Mutating a nanobody against a DUF6471 protein

The target was a DUF6471 domain-containing protein from Pseudomonadota, or possibly one domain of it. The nanobody was modelled against a mostly helical site that mixed charged and hydrophobic side chains.

Target sequence: MITQPDWTERASRYLKAELKRQGVTYDDLAARLNAIGFQETKASISNKISRGAFTAAFFLAALHVAGAQVVRIDDA

Starting nanobody: QVQLVESGGGLVQAGGSLRLSCAASGFTGEVVGMWWYRQAPGKEREWVAAIRVSDGTTWYADSVKGRFTISRDNAKNTVYLQMNSLKPEDTAVYYCNVLERLPYGRYKTYWGQGTQVTVSA

Structure prediction before any mutation:
């Protein structure tokens, strides 16, 4: 059985892995998100990702600006 | 139909300067941001600099702050990278990357083919 804390860890791992696959660092991600109207820093990105409790909106936006096309639920 | 063409690379002595250009064309949506990346032989590609199109705000990697300047021609979709005080460790292929906003909240990124920069000791 997977609890809510386990799902936040899975979300964190998924986003980290995809950013690495795309070659996007946290500094870079902040710049990409800020280009579309977010207000992020390297520190704020790091904090959100490490906690895994970021919003779905943040998750989808981050994946989009990093160049991801598909989220595979089986991989999460 | 989207094309990104980098130019301005070459061989330069340490301490010298180069200016790279990236001419971007063929977009149907809005260009919202432009980036420079670089990749040295045997290393992963690394981000160098970014500019937001709407207001010209810039961001830099720590390794290039104070030496490199990203800028954009307001009249066209061309981004520049002014590289000063060049070091041998700046030797790499430099790529531009563009973020396009498309309808219905979608975004797409595009890469150029790269331009070689070689900094000799």
């Amino acid at each position: 059985m997977i609890t809510q804390p386990d799902w936040t860890e899975r979300a964190s791992r998924y986003l980290k892995a995809e950013l690495k696959r795309q070659g996007v660092t946290y500094d870079d991600l902040a710049a990409r998100l800020n280009a579309i109207g977010f207000q992020e820093t390297k520190a704020s990105i790091s904090n959100k990702i490490s906690r895994g409790a970021f919003t779905a909106a943040f998750f989808l936006a981050a994946l989009h600006v990093a160049g991801a096309q598909v989220v595979r639920i089986d991989d999460a | 139909q989207v094309q990104l063409v980098e130019s301005g690379g070459g061989l330069v002595q340490a301490g010298g300067s180069l200016r790279l250009s990236c001419a971007a064309s063929g977009f149907t949506g809005e260009v919202v941001g432009m980036w420079w990346y670089r990749q040295a032989p045997g290393k992963e590609r690394e981000w160098v600099a970014a500019i937001r199109v709407s207001d010209g705000t810039t961001w830099y990697a720590d390794s290039v702050k104070g030496r490199f300047t990203i800028s954009r021609d307001n009249a066209k979709n061309t981004v520049y990278l002014q590289m000063n005080s060049l070091k041998p460790e700046d030797t790499a292929v430099y790529y531009c990357n563009v973020l396009e906003r498309l309808p219905y909240g979608r975004y797409k990124t595009y890469w150029g083919q790269g331009t070689q920069v070689t900094v000799s000791a």

Numbering runs sequentially along each chain, not by an antibody scheme. All structures and changes in binding here were predicted, and none was measured.

In the starting framework, Y37 hydrogen-bonded to target D28 and R32, W47 lay against target D27 and D28, and E44 formed a salt bridge with target K20. All three binding loops (CDRs) also touched the target. Each mutant was built on and compared with the parent, the best nanobody up to that point.

1. The first mutant combined W35M, R52Y, L99F and Y107W. W35 in CDR1 had hydrogen-bonded to target D28 and leaned on target R32, while R52 in CDR2 had bonded to the backbone of target N34. In CDR3, L99 and Y107 had touched target V65 and I36, respectively. Predicted binding was reduced. No reliable pose emerged, and the loss could not be assigned to any one mutation.

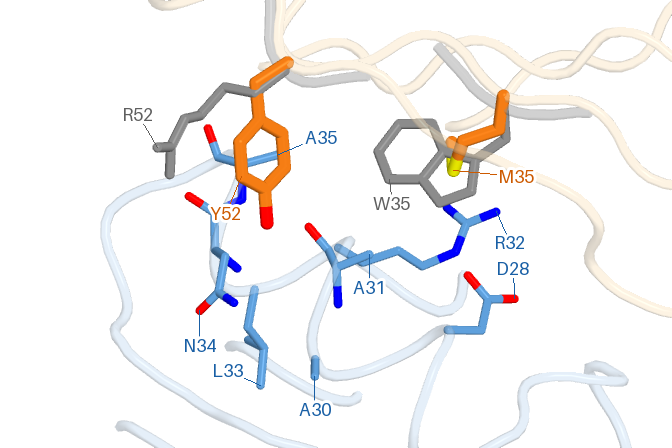
R52Y and W35M laid onto the parent's pose near target D28, R32, N34 and A35, with old side chains gray, new ones orange and target residues blue. In every panel, a dashed line is a polar contact in that particular model; the description keeps to bonds found in a majority of the models.

2. G33A and M34E in CDR1 came with T58K in CDR2 and T109D in CDR3. Of the old residues only T109 had reached the target, grazing its R32, V65 and G67. Predicted affinity decreased sharply, and the complex could not be modelled with confidence. Nanobody position 34 usually faces the core, so a glutamate there may have disturbed the fold, though it was not tested alone.

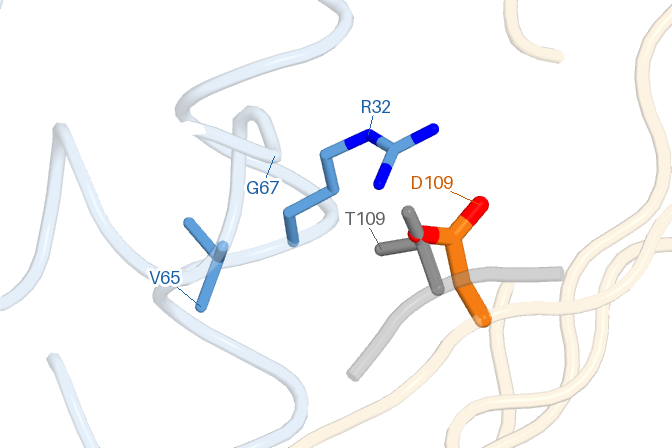
T109D with target R32, V65 and G67.

3. N97K and L99S replaced two CDR3 residues, one hydrogen-bonded to target R32 and the other resting on target V65. This was a far poorer predicted binder, with no dependable pose. A lysine near the target's arginine could have been repelled, and serine offered little hydrophobic surface to a valine; either might have been responsible.

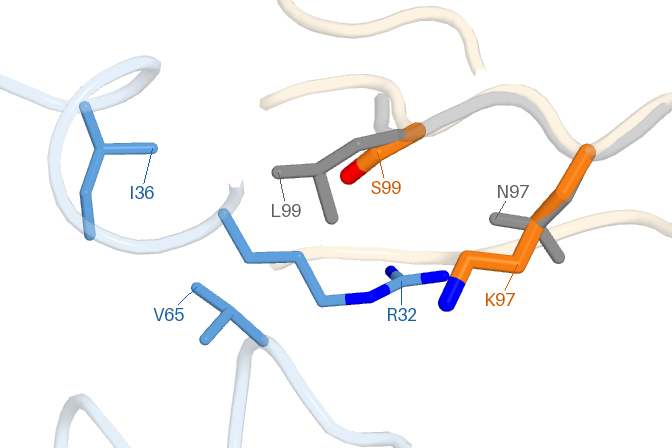
L99S and N97K laid onto the parent's pose beside target R32, I36 and V65.

4. G29Y, G56S, L99M and R106Y spanned all three CDRs. Only L99 had held a steady contact, with target V65. The modelled interaction got stronger, and this mutant became the parent. M99 kept that contact, Y106 settled against target H64, and Y29 and S56 made no lasting contact. Elsewhere, Y107 gained a backbone hydrogen bond to target H64, and W35 and W47 picked up target A35 and A31, respectively. The hydrogen bonds from W35 to target D28 and from N97 to target R32 were lost, as was the contact of W59 with target A31. Closer engagement of the histidine plausibly helped, but no mutation was isolated.

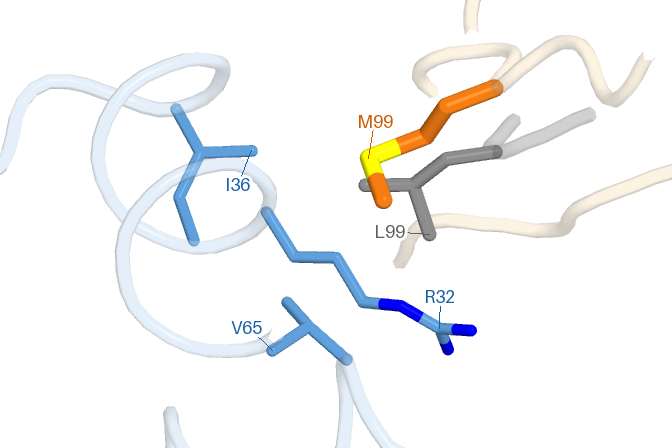
L99M with target R32, I36 and V65.

5. Y107R replaced the CDR3 tyrosine that lay against target I36 and H64 and made a backbone hydrogen bond to the latter. Predicted binding was greatly reduced. The arginine could not be placed reliably, but its charge probably suited this largely hydrophobic patch badly.

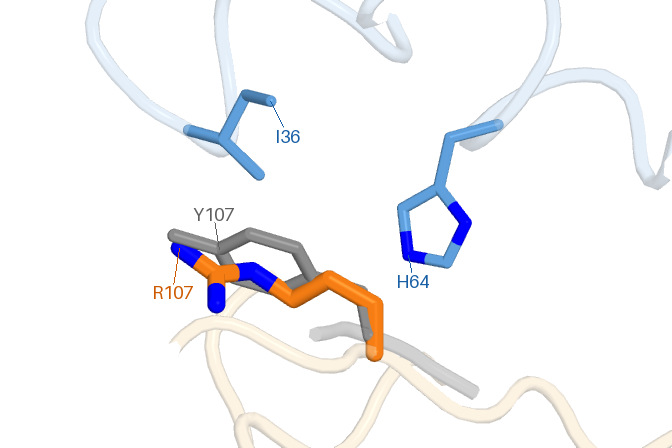
Y107R laid onto the parent's pose next to target I36 and H64.

6. G33K put a lysine at a CDR1 glycine that had only brushed target A35. The modelled interaction got much weaker, leaving no clear pose. With the target helix so close, there may have been no room for a long, charged side chain.

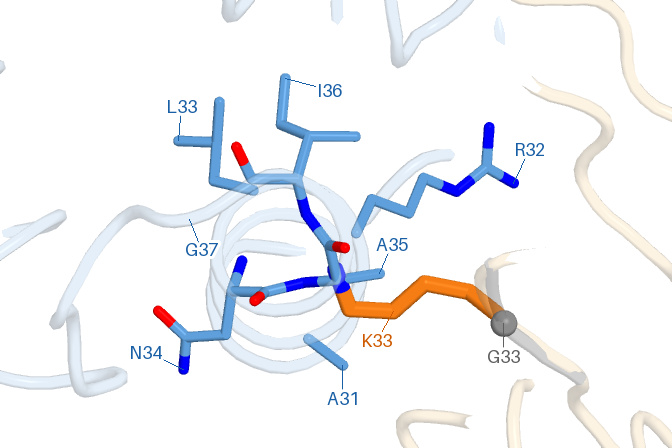
G33K laid onto the parent's pose along target residues A31 to G37.

7. G105A added a methyl group to a CDR3 glycine that had no steady target contact. Predicted binding was essentially unchanged, and the parent was kept. A105 just grazed target H64, presumably too lightly to matter.

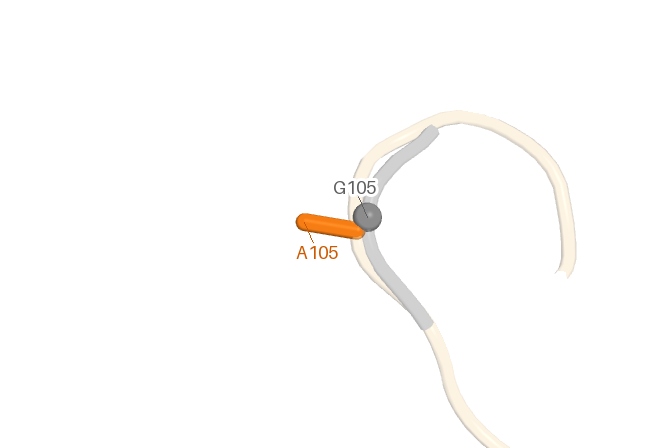
G105A, with no target residue near enough to be drawn.

8. G105A was next paired with Y107R, changing both the free glycine and the tyrosine on target I36 and H64. Predicted affinity decreased steeply, and the pose was uncertain. Given the two single mutants, the arginine was the likely cause, and the alanine did not compensate.

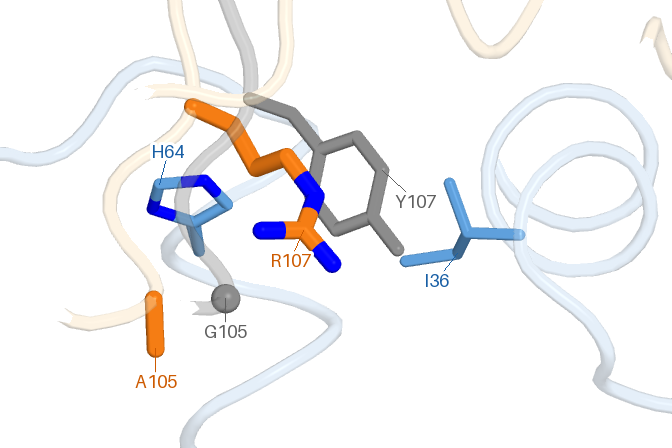
Y107R and G105A with target I36 and H64.

9. G33A changed the glycine beside target A35, while S56G restored the starting residue at a CDR2 position without steady contact. This was about as good a predicted binder as the parent, which stayed. A33 still only brushed target A35, and W35 lost a contact with target A31. Position 33 apparently accepted a methyl group where it had not accepted lysine, and the serine at 56 seemed dispensable.

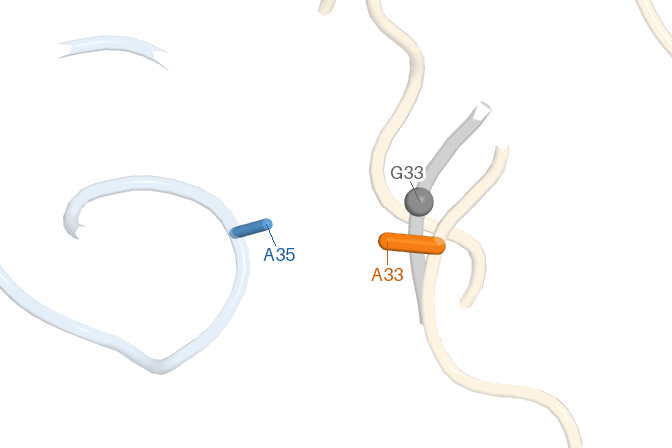
G33A beside target A35.

10. Y107S exchanged the ring on target I36 and H64 for a small polar side chain. The modelled interaction got weaker. S107 kept the backbone hydrogen bond to target H64 and added another hydrogen bond to it, but the packing was gone. The extra bond apparently did not repay the lost hydrophobic contact.

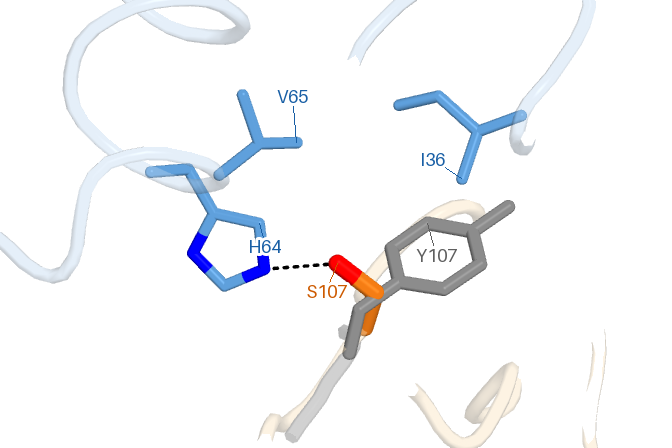
Y107S with target I36, H64 and V65.

11. R52Y, now alone, replaced the arginine that hydrogen-bonded to the backbone of target N34 and lay over target A35. Predicted binding was sharply reduced, and no trustworthy pose was found. Arginine can reach a backbone carbonyl while its aliphatic stem covers an alanine, a geometry that a rigid ring probably could not reproduce.

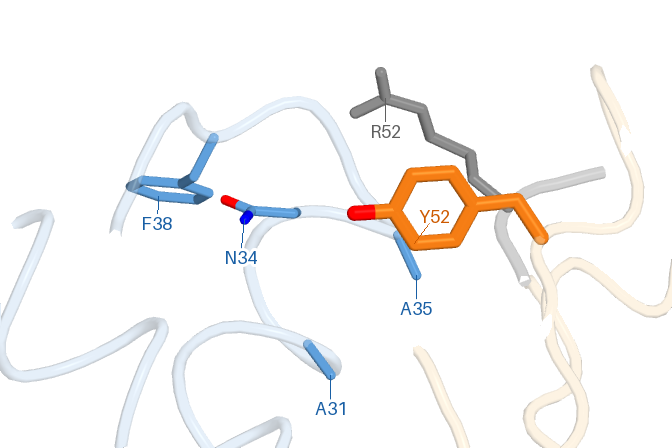
R52Y with target A31, N34, A35 and F38.

12. W35D replaced the tryptophan covering target A31, R32 and A35, and M99L restored leucine at the contact with target V65. The result was a much poorer predicted binder with no settled pose. An aspartate near target D28 may have been repelled or costly to bury, although a contribution from the leucine could not be excluded.

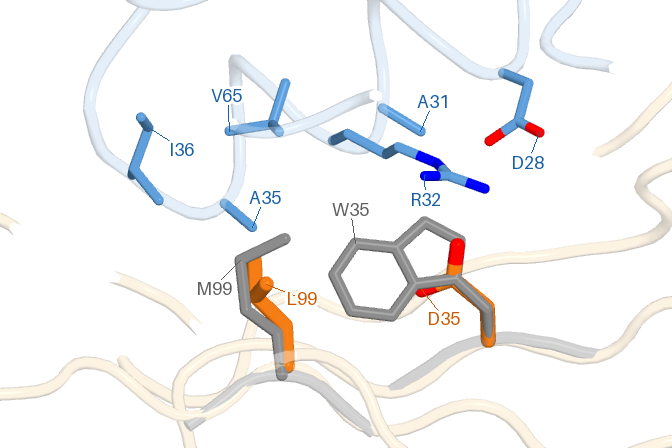
W35D and M99L laid onto the parent's pose near target D28, A31, R32, A35 and V65.

13. R52S shortened the CDR2 side chain that reached target N34 and A35. Predicted affinity decreased greatly, and the nanobody could not be positioned with confidence. Serine was probably too short to make either contact. With both a large and a small replacement faring badly, the position seemed to need arginine's reach and hydrogen-bond donors.

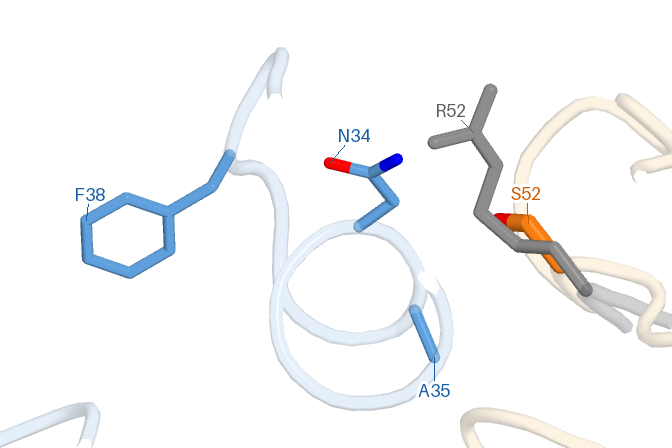
R52S with target N34, A35 and F38.

14. V32W enlarged a CDR1 valine that had skimmed target A35, and Y107T removed the ring from target I36 and H64. The modelled interaction got far weaker, with no reliable pose. Tryptophan may have crowded the helix, or threonine may have been too polar; the pair did not separate these possibilities.

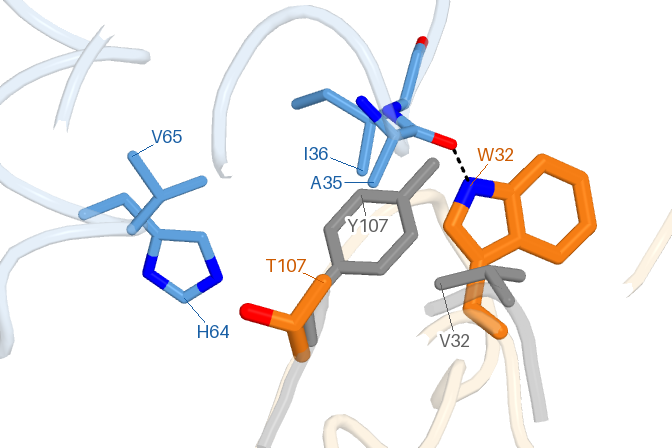
Y107T and V32W with target A35, I36, H64 and V65.

15. Y107D put an acid in place of the tyrosine on target I36 and H64. Predicted binding was severely reduced, and the pose was again unresolved. Both signs of charge had now done worse than serine, suggesting that the cost lay in burying any charge here.

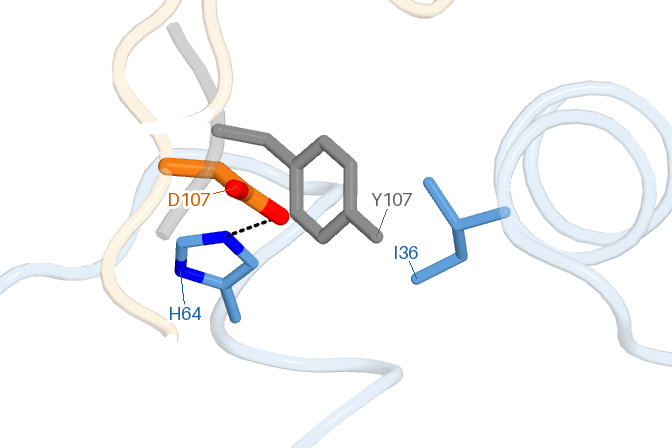
Y107D with target I36 and H64.

16. Y107V substituted a small, branched hydrophobic residue for the same tyrosine on target I36 and H64. Predicted affinity increased, and this mutant became the parent. V107 retained the backbone hydrogen bond and nestled against target H64 and V65. M99 shifted from target V65 to target R32, W35 regained its hydrogen bond to target D28, and W59 took over contact with target A31 from W35 and W47. A ring was therefore not required, and a compact nonpolar group may have let the surrounding interface seat better.

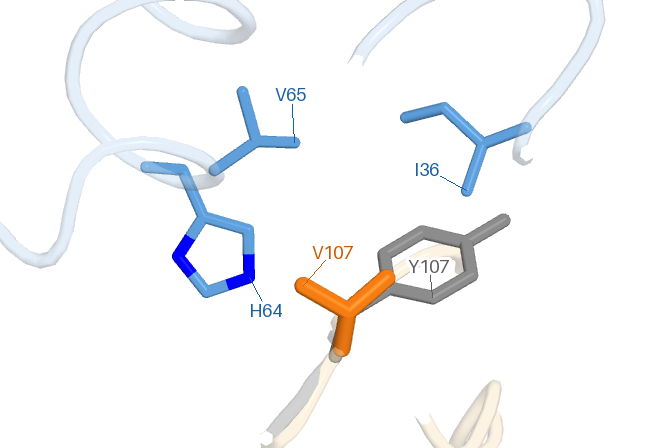
Y107V with target I36, H64 and V65.

17. A50L and R52L in CDR2 were combined with Y106G and V107L in CDR3. A50 had grazed target A31, R52 had held target N34 and A35, Y106 had rested on target H64, and V107 on target H64 and V65. This was a far poorer predicted binder, without a credible pose. Losing R52 might have sufficed, judging by its single mutants, so little could be concluded about the other changes.

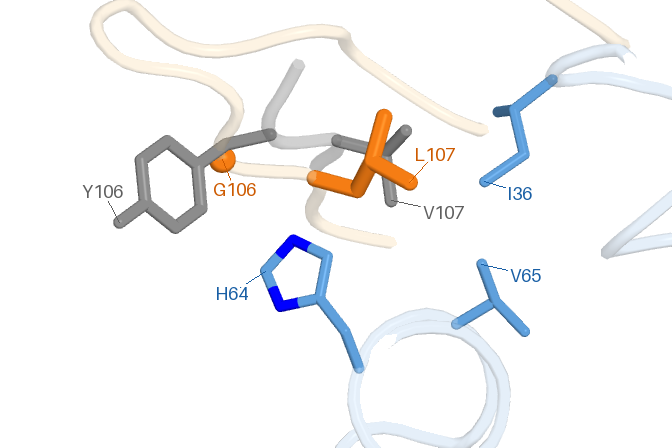
V107L and Y106G with target I36, H64 and V65.

18. W35T replaced the tryptophan that hydrogen-bonded to target D28 and covered target R32 and A35, while Y106F removed the hydroxyl from the ring on target H64. Predicted binding was improved, and both mutations were kept. F106 still lay against the histidine, whereas T35 made no steady target contact. The contacts did not explain the gain. Less bulk at 35 might have eased the fit, but neither mutation was tested alone.

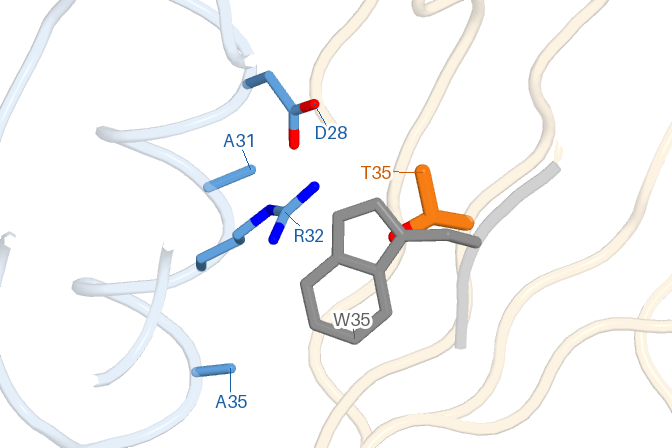
W35T with target D28, A31, R32 and A35.

Mutant 18 was the best design overall and a far better predicted binder than the starting nanobody, with a confidently modelled interface. It carried G29Y, W35T, G56S, L99M, R106F and Y107V.

Final nanobody: QVQLVESGGGLVQAGGSLRLSCAASGFTYEVVGMTWYRQAPGKEREWVAAIRVSDSTTWYADSVKGRFTISRDNAKNTVYLQMNSLKPEDTAVYYCNVMERLPYGFVKTYWGQGTQVTVSA

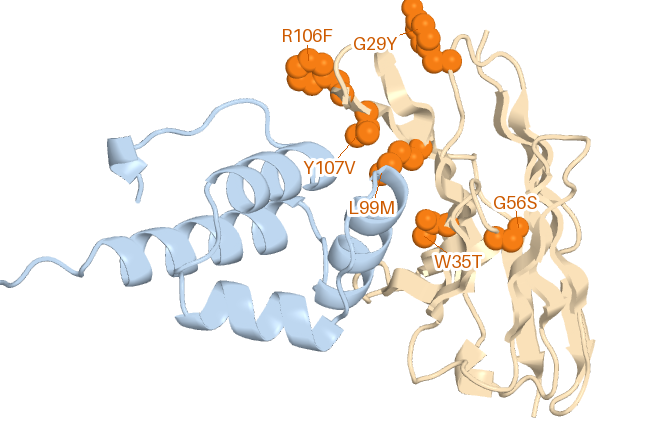
The whole final complex, with the target pale blue, the nanobody pale orange and side chains that differ from the start as orange spheres.

Along the target stretch from D27 to A35, the predictions favored keeping nanobody R52, bonded to the backbone of target N34 and lying over target A35. Unmutated aromatics flanked it: Y37 bonded to target D28 and R32, W47 lay on target D27 and D28, and W59 on target N34. Nanobody V32 covered target A35, and R45 bonded to the backbone of target Q22, though near the like charge of target R32. The value of these flanking contacts was not tested individually.

In CDR3, the predictions favored nonpolar side chains: most clearly a compact valine at 107 against target H64 and V65, and, on evidence from combined mutations, an aromatic ring at 106 on target H64 and methionine at 99 on target R32. They accepted glycine or alanine at nanobody position 33 and a small, neutral threonine at 35. They argued against charge or serine at 107, lysine at 33 and replacing R52, and less directly against charge at 35 or 97.